# Mutations in a minibinder against an archaeal UspA domain

The target is a UspA domain-containing protein from Archaea: MEYRKILVPVDGSQLSDLAFEQALYLSRMNKAKVTVVHVASRITVPYADILGDDLISSISSLNGGVENMGKDILERYRERGKRAGVDIDTRLLVGDVPTEIVRASEDFDLVVMGIHGKEPLSSLFLGNTAKKVTDHCRTHILLVRERTRKTG

The starting design is a 69-residue minibinder: DDDDDADYRQIILIAPESGRSASFTAYPDGRYRFRTRDGDEESEIELDPSDEYGEFRPEQIRAMAREIQ

A model of the two together, with the target as the first chain:
Amino acid sequence: MEYRKILVPVDGSQLSDLAFEQALYLSRMNKAKVTVVHVASRITVPYADILGDDLISSISSLNGGVENMGKDILERYRERGKRAGVDIDTRLLVGDVPTEIVRASEDFDLVVMGIHGKEPLSSLFLGNTAKKVTDHCRTHILLVRERTRKTG
Amino acid sequence: DDDDDADYRQIILIAPESGRSASFTAYPDGRYRFRTRDGDEESEIELDPSDEYGEFRPEQIRAMAREIQ
């Protein structure tokens, strides 16, 4: 019962960081391969090519920014992996967040992710992404949760 | 209010196809709790203290995986 291919979806949140650290620990101890993914929403406008050059340029600029942000997030995780002695594979995905995670998970035997994303929640609620992944994924899922003082 | 302010870290392993799950909860004072769930049936064991408060060990995750197969 060994997990050998681990998928770690990240969004830059604290729980994503904890999920990543948990996956790194498994990689170092079990020689598991770790792939970190970030899902970026690409802006698409139907018929943009007939609506005008200014719209096309604006969409292109926004998509470049979103893509660059995703690349920056992934590079930070790759550097953290290097510092821990683990060569991390990274992938930038584009689309609906839980959908892309479920699709990617088909190539892995474990998904390690936070129980919620960037926005703080009341401490007991499963985040929307984690719920949808759990509902549709066939791969084993390791959810990471941390409870700290409500005001801290 | 003490329960609301208790710190912990937890991992929850879910096998979606079986509907089973298991969890480890670690507290800063060194306590661990292991819980399994199979439909309506739950079990819980409080484990001996450990000085590792952080990442969960592979053998703990293997134990979870065995319980949810």

In the starting complex, the binder's first strand pairs with the target's strand at Ile141–Arg147 through backbone hydrogen bonds. The loop after this binder strand meets the target's Cys137–Thr139. The binder's helix and the loop preceding it lie against the target's N-terminus and Glu21–Asn30 region, with the far end of the helix reaching target His140.

All structures and binding effects are computed predictions, not measurements. Each round alters the working design, the best one up to that point, and is compared with it. Mutations always refer to the binder.

## The paired strand at position 11

As a result of Ile11→Val in round 1, predicted affinity holds. Both side chains rest against target Leu142, and binder Ile61 now touches that leucine too. Valine is one carbon smaller but remains hydrophobic and β-branched, which probably lets it fill the same role in the strand. The working design keeps isoleucine.

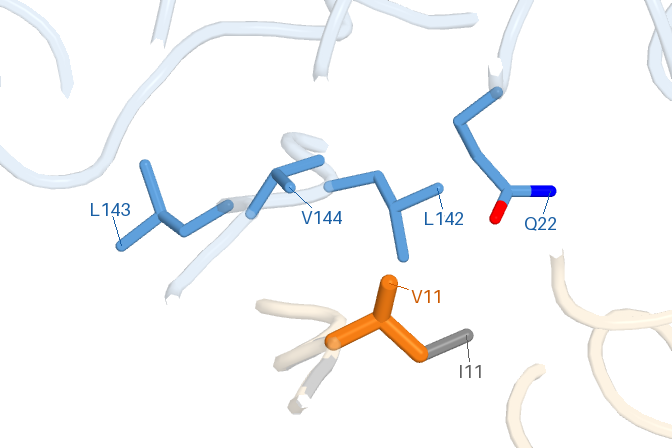
Ile11→Val with target Gln22 and Leu142–Val144, showing the old side chain in gray, the new one in orange and target residues in blue. The close-ups each come from a single predicted structure, whose polar contacts are dashed; the text counts only contacts that most of the models share.

According to the prediction, the Ile11→Ser variant of round 2 binds less well than the working design. Serine still reaches target Leu142, and small changes elsewhere include a new hydrogen bond from binder Arg62 to target Asn30. A small polar side chain likely covers the leucine less effectively than isoleucine or valine, and it favors strand structure less. The mutation is dropped.

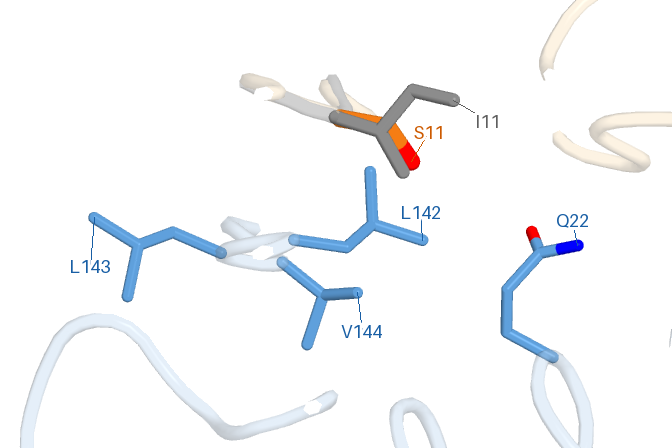
Ile11→Ser with target Gln22, Leu142, Leu143 and Val144.

## The helix end at position 68

Round 3 introduces Ile68→Arg, and predicted affinity falls sharply. Isoleucine at the end of the binder's helix lies against target His140. With arginine, the binder can no longer be placed reliably, so there are no new contacts to interpret. A long, charged side chain may be a poor substitute for a compact nonpolar one here.

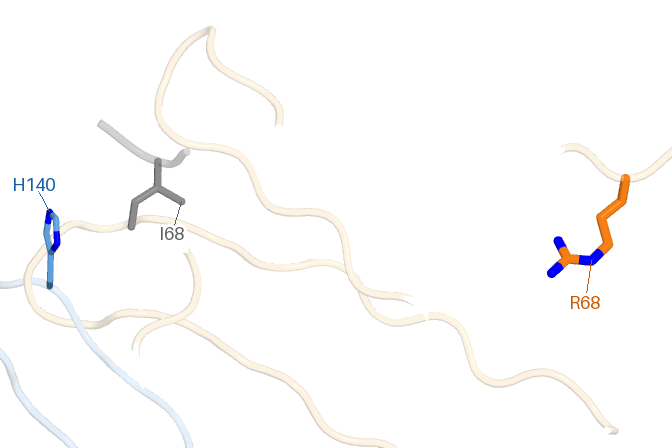
Ile68→Arg laid onto the earlier design's pose, with target His140.

As a result of Ile68→Glu in round 4, computed affinity also drops steeply, and the binding position is again uncertain. Since opposite charges give the same outcome, the likelier cause is the loss of hydrophobic packing, against target His140 or within the binder itself. Ile68 stays.

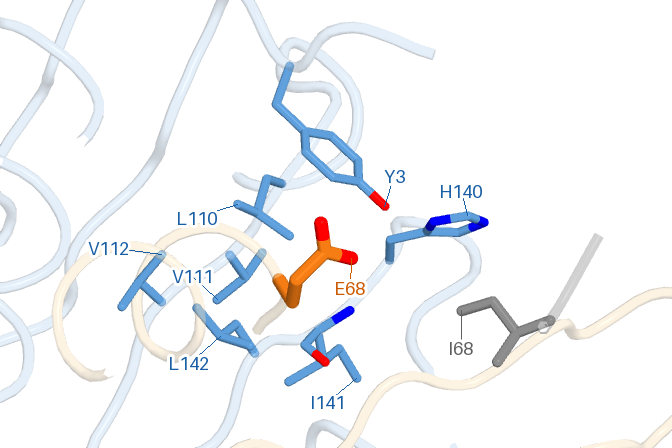
Ile68→Glu laid onto the earlier design's pose, with target residues including Tyr3, Leu110, His140 and Leu142.

## Where the strand turns into a loop

The Pro16→Gly variant of round 5 is predicted to bind far worse than the working design. Proline sits just past the binder's first strand, touching target Cys137, Arg138, Thr139 and Ile141. Glycine removes the ring and frees the backbone, and no dependable arrangement of the complex emerges. Either lost packing or added flexibility could contribute.

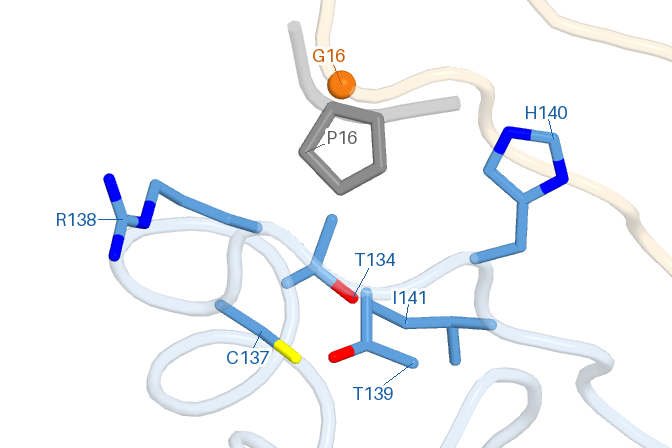
Pro16→Gly laid onto the earlier design's pose, with target Thr134 and Cys137–Ile141.

Round 6 brings Pro16→Asn, and modelled affinity worsens greatly. Asparagine restores some bulk, but it is polar and lacks the ring that meets the target loop. The binder's placement is once more unresolved, which leaves the cause open. Pro16 is retained.

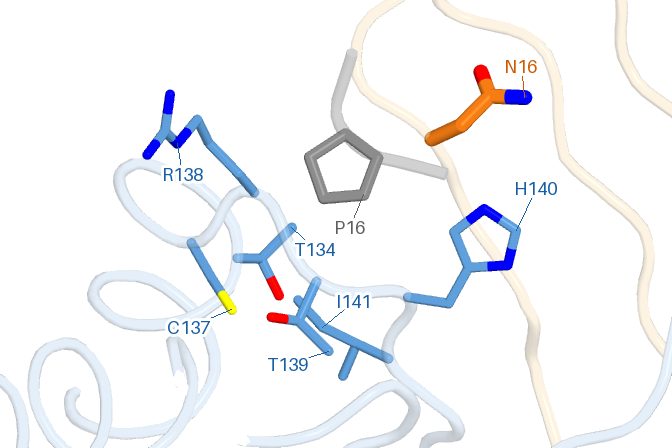
Pro16→Asn laid onto the earlier design's pose, with target Thr134 and Cys137–Ile141.

As a result of Ala15→Asn in round 7, predicted affinity increases. Both residues touch target His140 from the end of the binder's first strand, while binder Glu17 loses its packing against target Arg138. The larger amide side chain could offer the histidine more surface and a polar partner, although the contacts in this round do not establish that. Asn15 enters the working design.

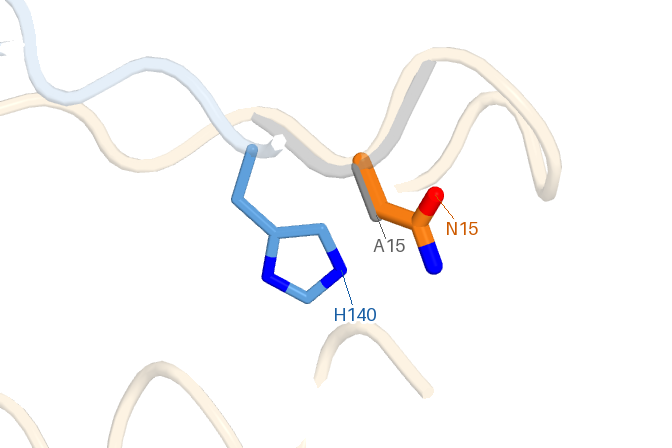
Ala15→Asn with target His140.

## Charges along the strand and loop

In round 8, the variant combining Arg9→Lys and Ile11→Val is predicted to bind no differently from the working design. Arginine forms a salt bridge with target Glu146, whereas the shorter lysine only grazes Arg145 and Glu146. Valine keeps target Leu142 and adds Val144. Binder Glu17 also loses the salt bridge it makes with target Arg138 in the working design. These bridges appear dispensable in this combination, and neither mutation is adopted.

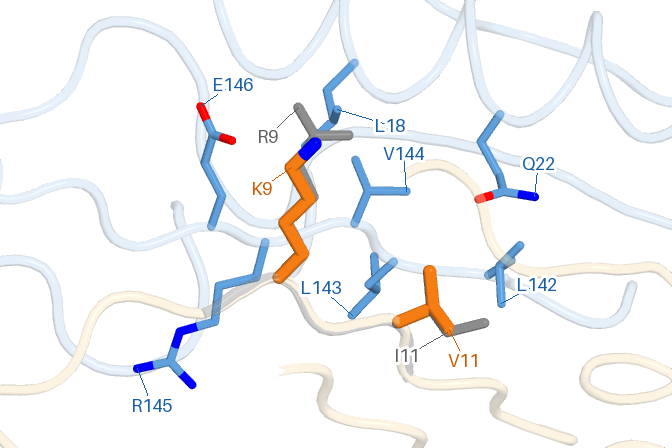
Ile11→Val and Arg9→Lys with target Leu18, Gln22 and Leu142–Glu146.

Round 9 introduces Glu17→Arg, and predicted affinity is maintained. In the binder's loop, the salt bridge to target Arg138 gives way to two neighboring positive charges. Binder Tyr8 trades a hydrogen bond with target Arg145 for one with the backbone of Gly117, and binder Ile14 loses target Thr134. Water may screen the flexible, charged side chains enough to make the reversal cheap. Glu17 stays.

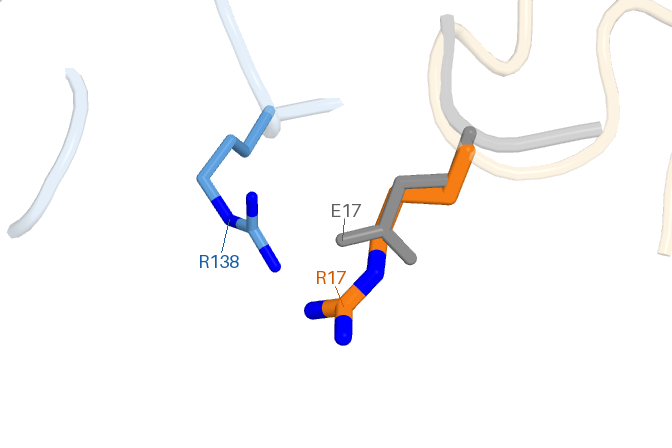
Glu17→Arg with target Arg138.

## The helix and the loop before it

As a result of Ile68→Arg, repeated in round 10 with Asn15 present, computed affinity decreases severely. Isoleucine's contact with target His140 again gives way to a complex that cannot be modelled reliably. Asn15 touches the same histidine but evidently does not compensate, so the mutation is discarded.

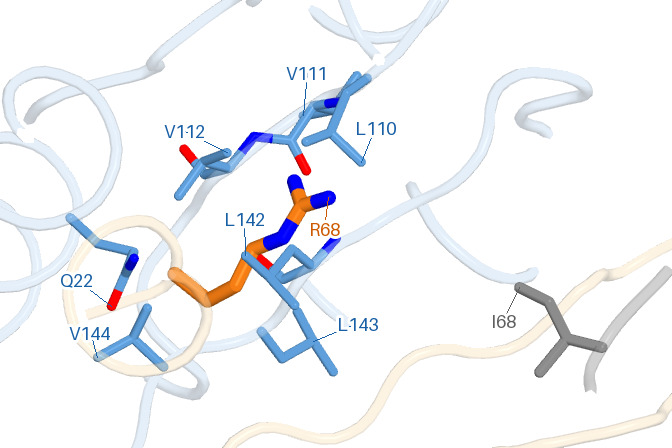
Ile68→Arg laid onto the earlier design's pose, with target Gln22, Leu110–Val112 and Leu142–Val144.

According to the prediction, the Arg57→Pro variant of round 11 binds much as the working design does. Just before the binder's helix, arginine only brushes target Tyr25, while proline settles against it, as suits a nonpolar ring beside an aromatic one. At target Asn30, binder Arg62 gains a hydrogen bond and binder Pro58 loses contact. The changes may offset one another, and Arg57 remains.

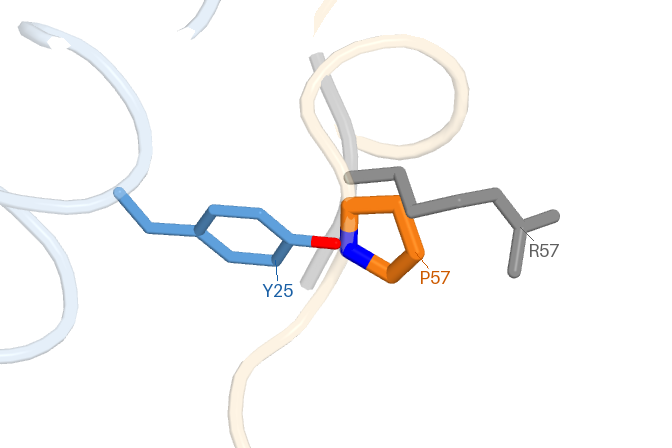
Arg57→Pro with target Tyr25.

Round 12 pairs Tyr27→Phe with Arg57→Pro, and modelled affinity is essentially unchanged. Position 27, in the binder's second strand, makes no lasting target contact with or without its hydroxyl. Proline again meets target Tyr25, and binder Phe56 gains packing against target Gln22. As with the proline alone, the extra contact brings no clear benefit, and neither mutation is kept.

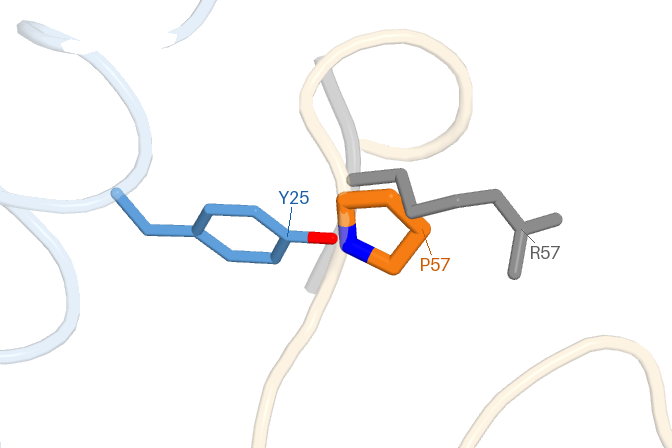
Arg57→Pro with target Tyr25.

## The edges of the interface

As a result of Arg9→Lys alone in round 13, predicted affinity stays level. The salt bridge to target Glu146 is again replaced by glancing contact with Arg145 and Glu146. With the mutation isolated, the bridge seems to contribute little, although lysine does preserve the positive charge. The working design keeps Arg9.

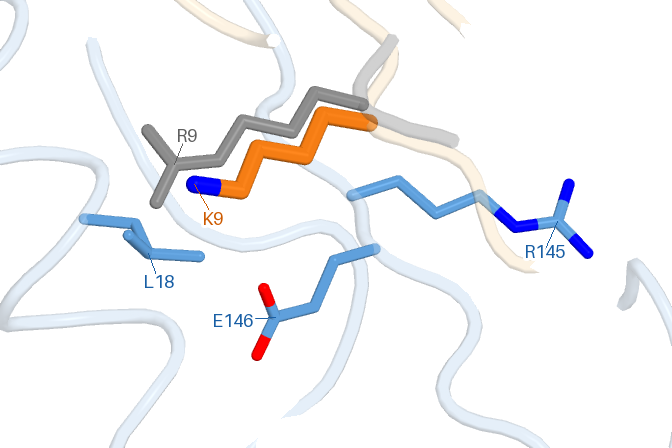
Arg9→Lys with target Leu18, Arg145 and Glu146.

In round 14, the variant carrying Pro16→Glu and Arg62→Tyr is predicted to bind on a par with the working design. Glutamate gives up proline's contacts with target Cys137–Thr139 and sits near the similarly charged Asp135. In the binder's helix, tyrosine replaces a salt bridge to target Glu2 with packing against Glu2 and Tyr3, plus a hydrogen bond to the Tyr3 backbone.

Proline is therefore not indispensable in every setting. Tyr62 may offset a cost, Asn15 may make the loop more forgiving, or glutamate may simply be tolerated better than glycine and asparagine. The round cannot separate these explanations, and both mutations are set aside.

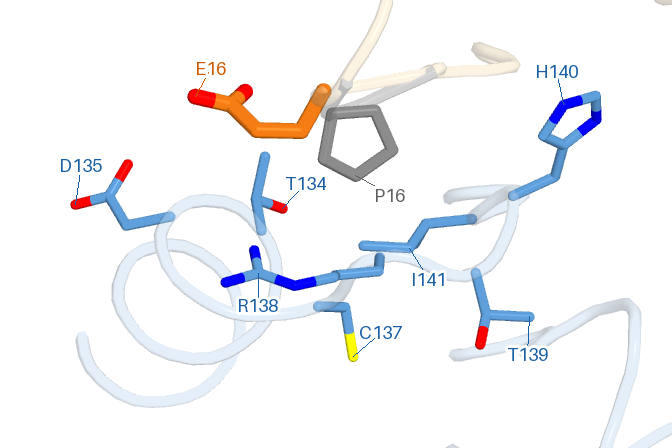
Pro16→Glu with target Thr134, Asp135 and Cys137–Ile141.

Round 15 combines Glu17→Arg and Tyr27→Phe, and computed affinity is maintained. Arg17 again replaces the salt bridge with a like-charge pairing, but this time also hydrogen-bonds to the backbone of target Arg138. Phe27 reaches target Leu121, and the binder's N-terminal region gains contacts with target Glu119 and Pro120, while binder Ile14 loses target Thr134. Neither mutation changed the outcome earlier, so these shifting contacts are probably marginal. Neither is carried forward.

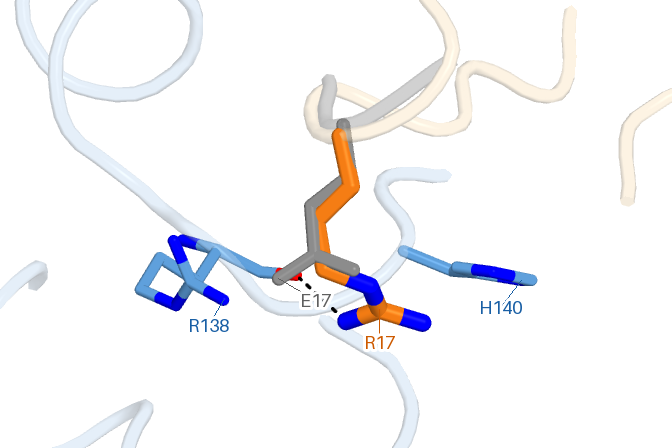
Glu17→Arg with target Arg138 and His140.

As a result of Ala6→Val in round 16, predicted affinity holds steady. Both residues, in the binder's N-terminal loop, make only faint contact with target Arg147. The added hydrophobic bulk apparently finds no surface to cover, and Ala6 stays.

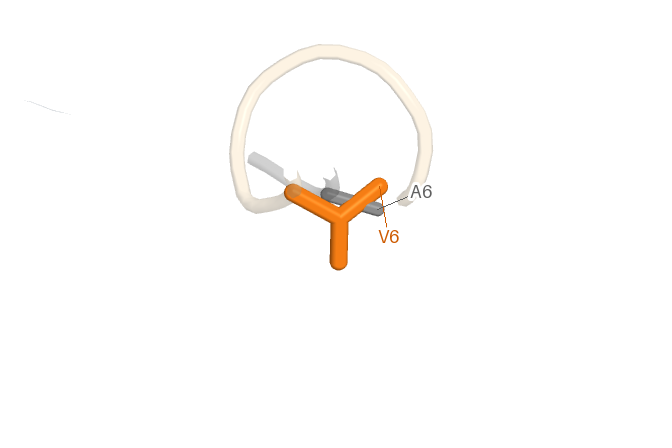
Ala6→Val, with no target residue close enough to be drawn.

The variant with Ala6→Leu and Ile11→Val in round 17 is predicted to bind about as well as the working design. Even leucine only skims target Arg147. Val11 keeps the contact with target Leu142, joined once more by binder Ile61. This supports the view that position 6 is peripheral and position 11 accepts either branched hydrophobic residue. Neither mutation is adopted.

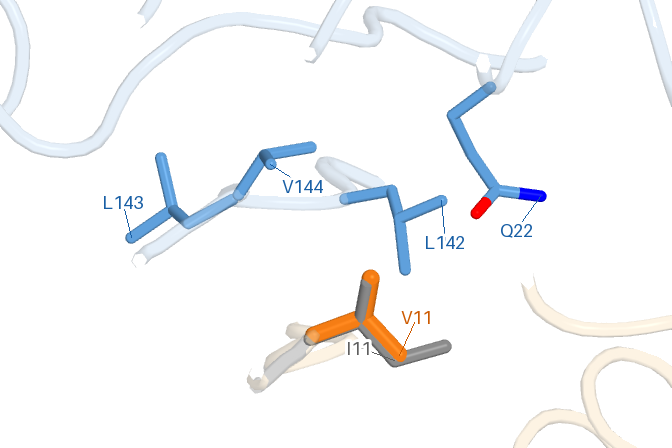
Ile11→Val with target Gln22 and Leu142–Val144.

## The loop facing the target's helix

Round 18 introduces Tyr32→Leu and Glu55→Leu, and predicted affinity improves. Position 32, in the binder's third strand, has no persistent target contact before or after. At position 55, leucine preserves glutamate's packing against target Glu21, Gln22 and Tyr25 without placing a negative charge beside Glu21.

Relief of that repulsion and a better match to the tyrosine ring are plausible reasons. However, the same charge pairing also disappears in rounds 2 and 14 without a net gain, and Leu32 could act through the binder's fold. Neither mutation is tested alone, so the credit belongs to the pair, and both are kept.

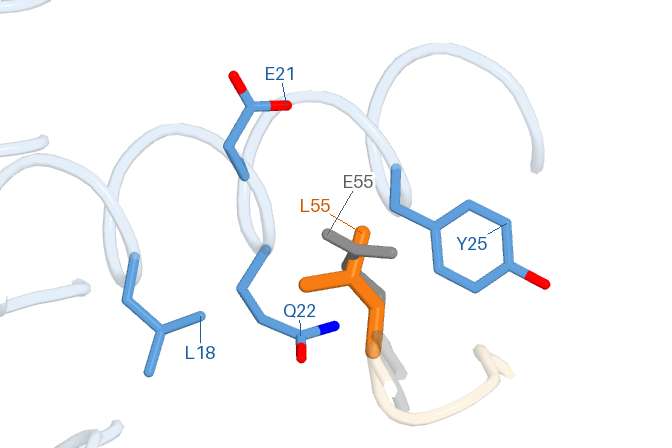
Glu55→Leu with target Leu18, Glu21, Gln22 and Tyr25.

## The resulting complex

The best design overall carries Ala15→Asn, Tyr32→Leu and Glu55→Leu, and is predicted to bind better than the starting design. Its interface is modelled with confidence and includes a hydrogen bond from binder Asn15 to target His140, consistent with a polar role for that residue.

Its sequence is: DDDDDADYRQIILINPESGRSASFTAYPDGRLRFRTRDGDEESEIELDPSDEYGLFRPEQIRAMAREIQ

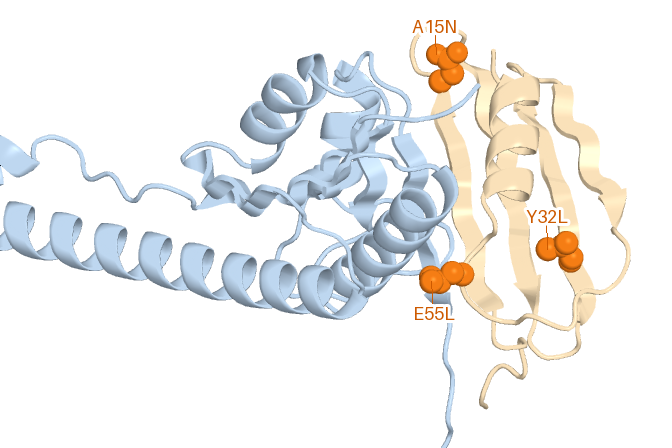
The whole final complex, with the target in pale blue, the binder in pale orange and the side chains that differ from the start as orange spheres.

## What the target wants from a binder

The predictions favor a binder strand that pairs with target Ile141–Arg147 through the backbone of binder positions 8, 10, 12 and 14, with isoleucine or valine at position 11 against target Leu142. Around target His140, they favor asparagine over alanine at position 15 and a hydrophobic isoleucine at position 68. Proline is the best-supported choice at position 16, against target Cys137–Thr139, though glutamate is tolerated alongside Asn15 and Tyr62.

Facing target Glu21 and Tyr25, the favored design has an uncharged leucine at position 55, tested only together with Leu32. Binder Leu13, Ile14, Pro58, Ile61 and Ala65 supply further nonpolar contact in the models, but their importance is untested.

The substitutions to avoid, according to the predictions, are a charged side chain at position 68, glycine or asparagine at position 16, and serine at position 11. The changes tried at positions 6, 9, 17, 27 and 57 make little computed difference. Overall, the models favor preserving close nonpolar packing around the paired strand, with less dependence on the salt bridges at its edges.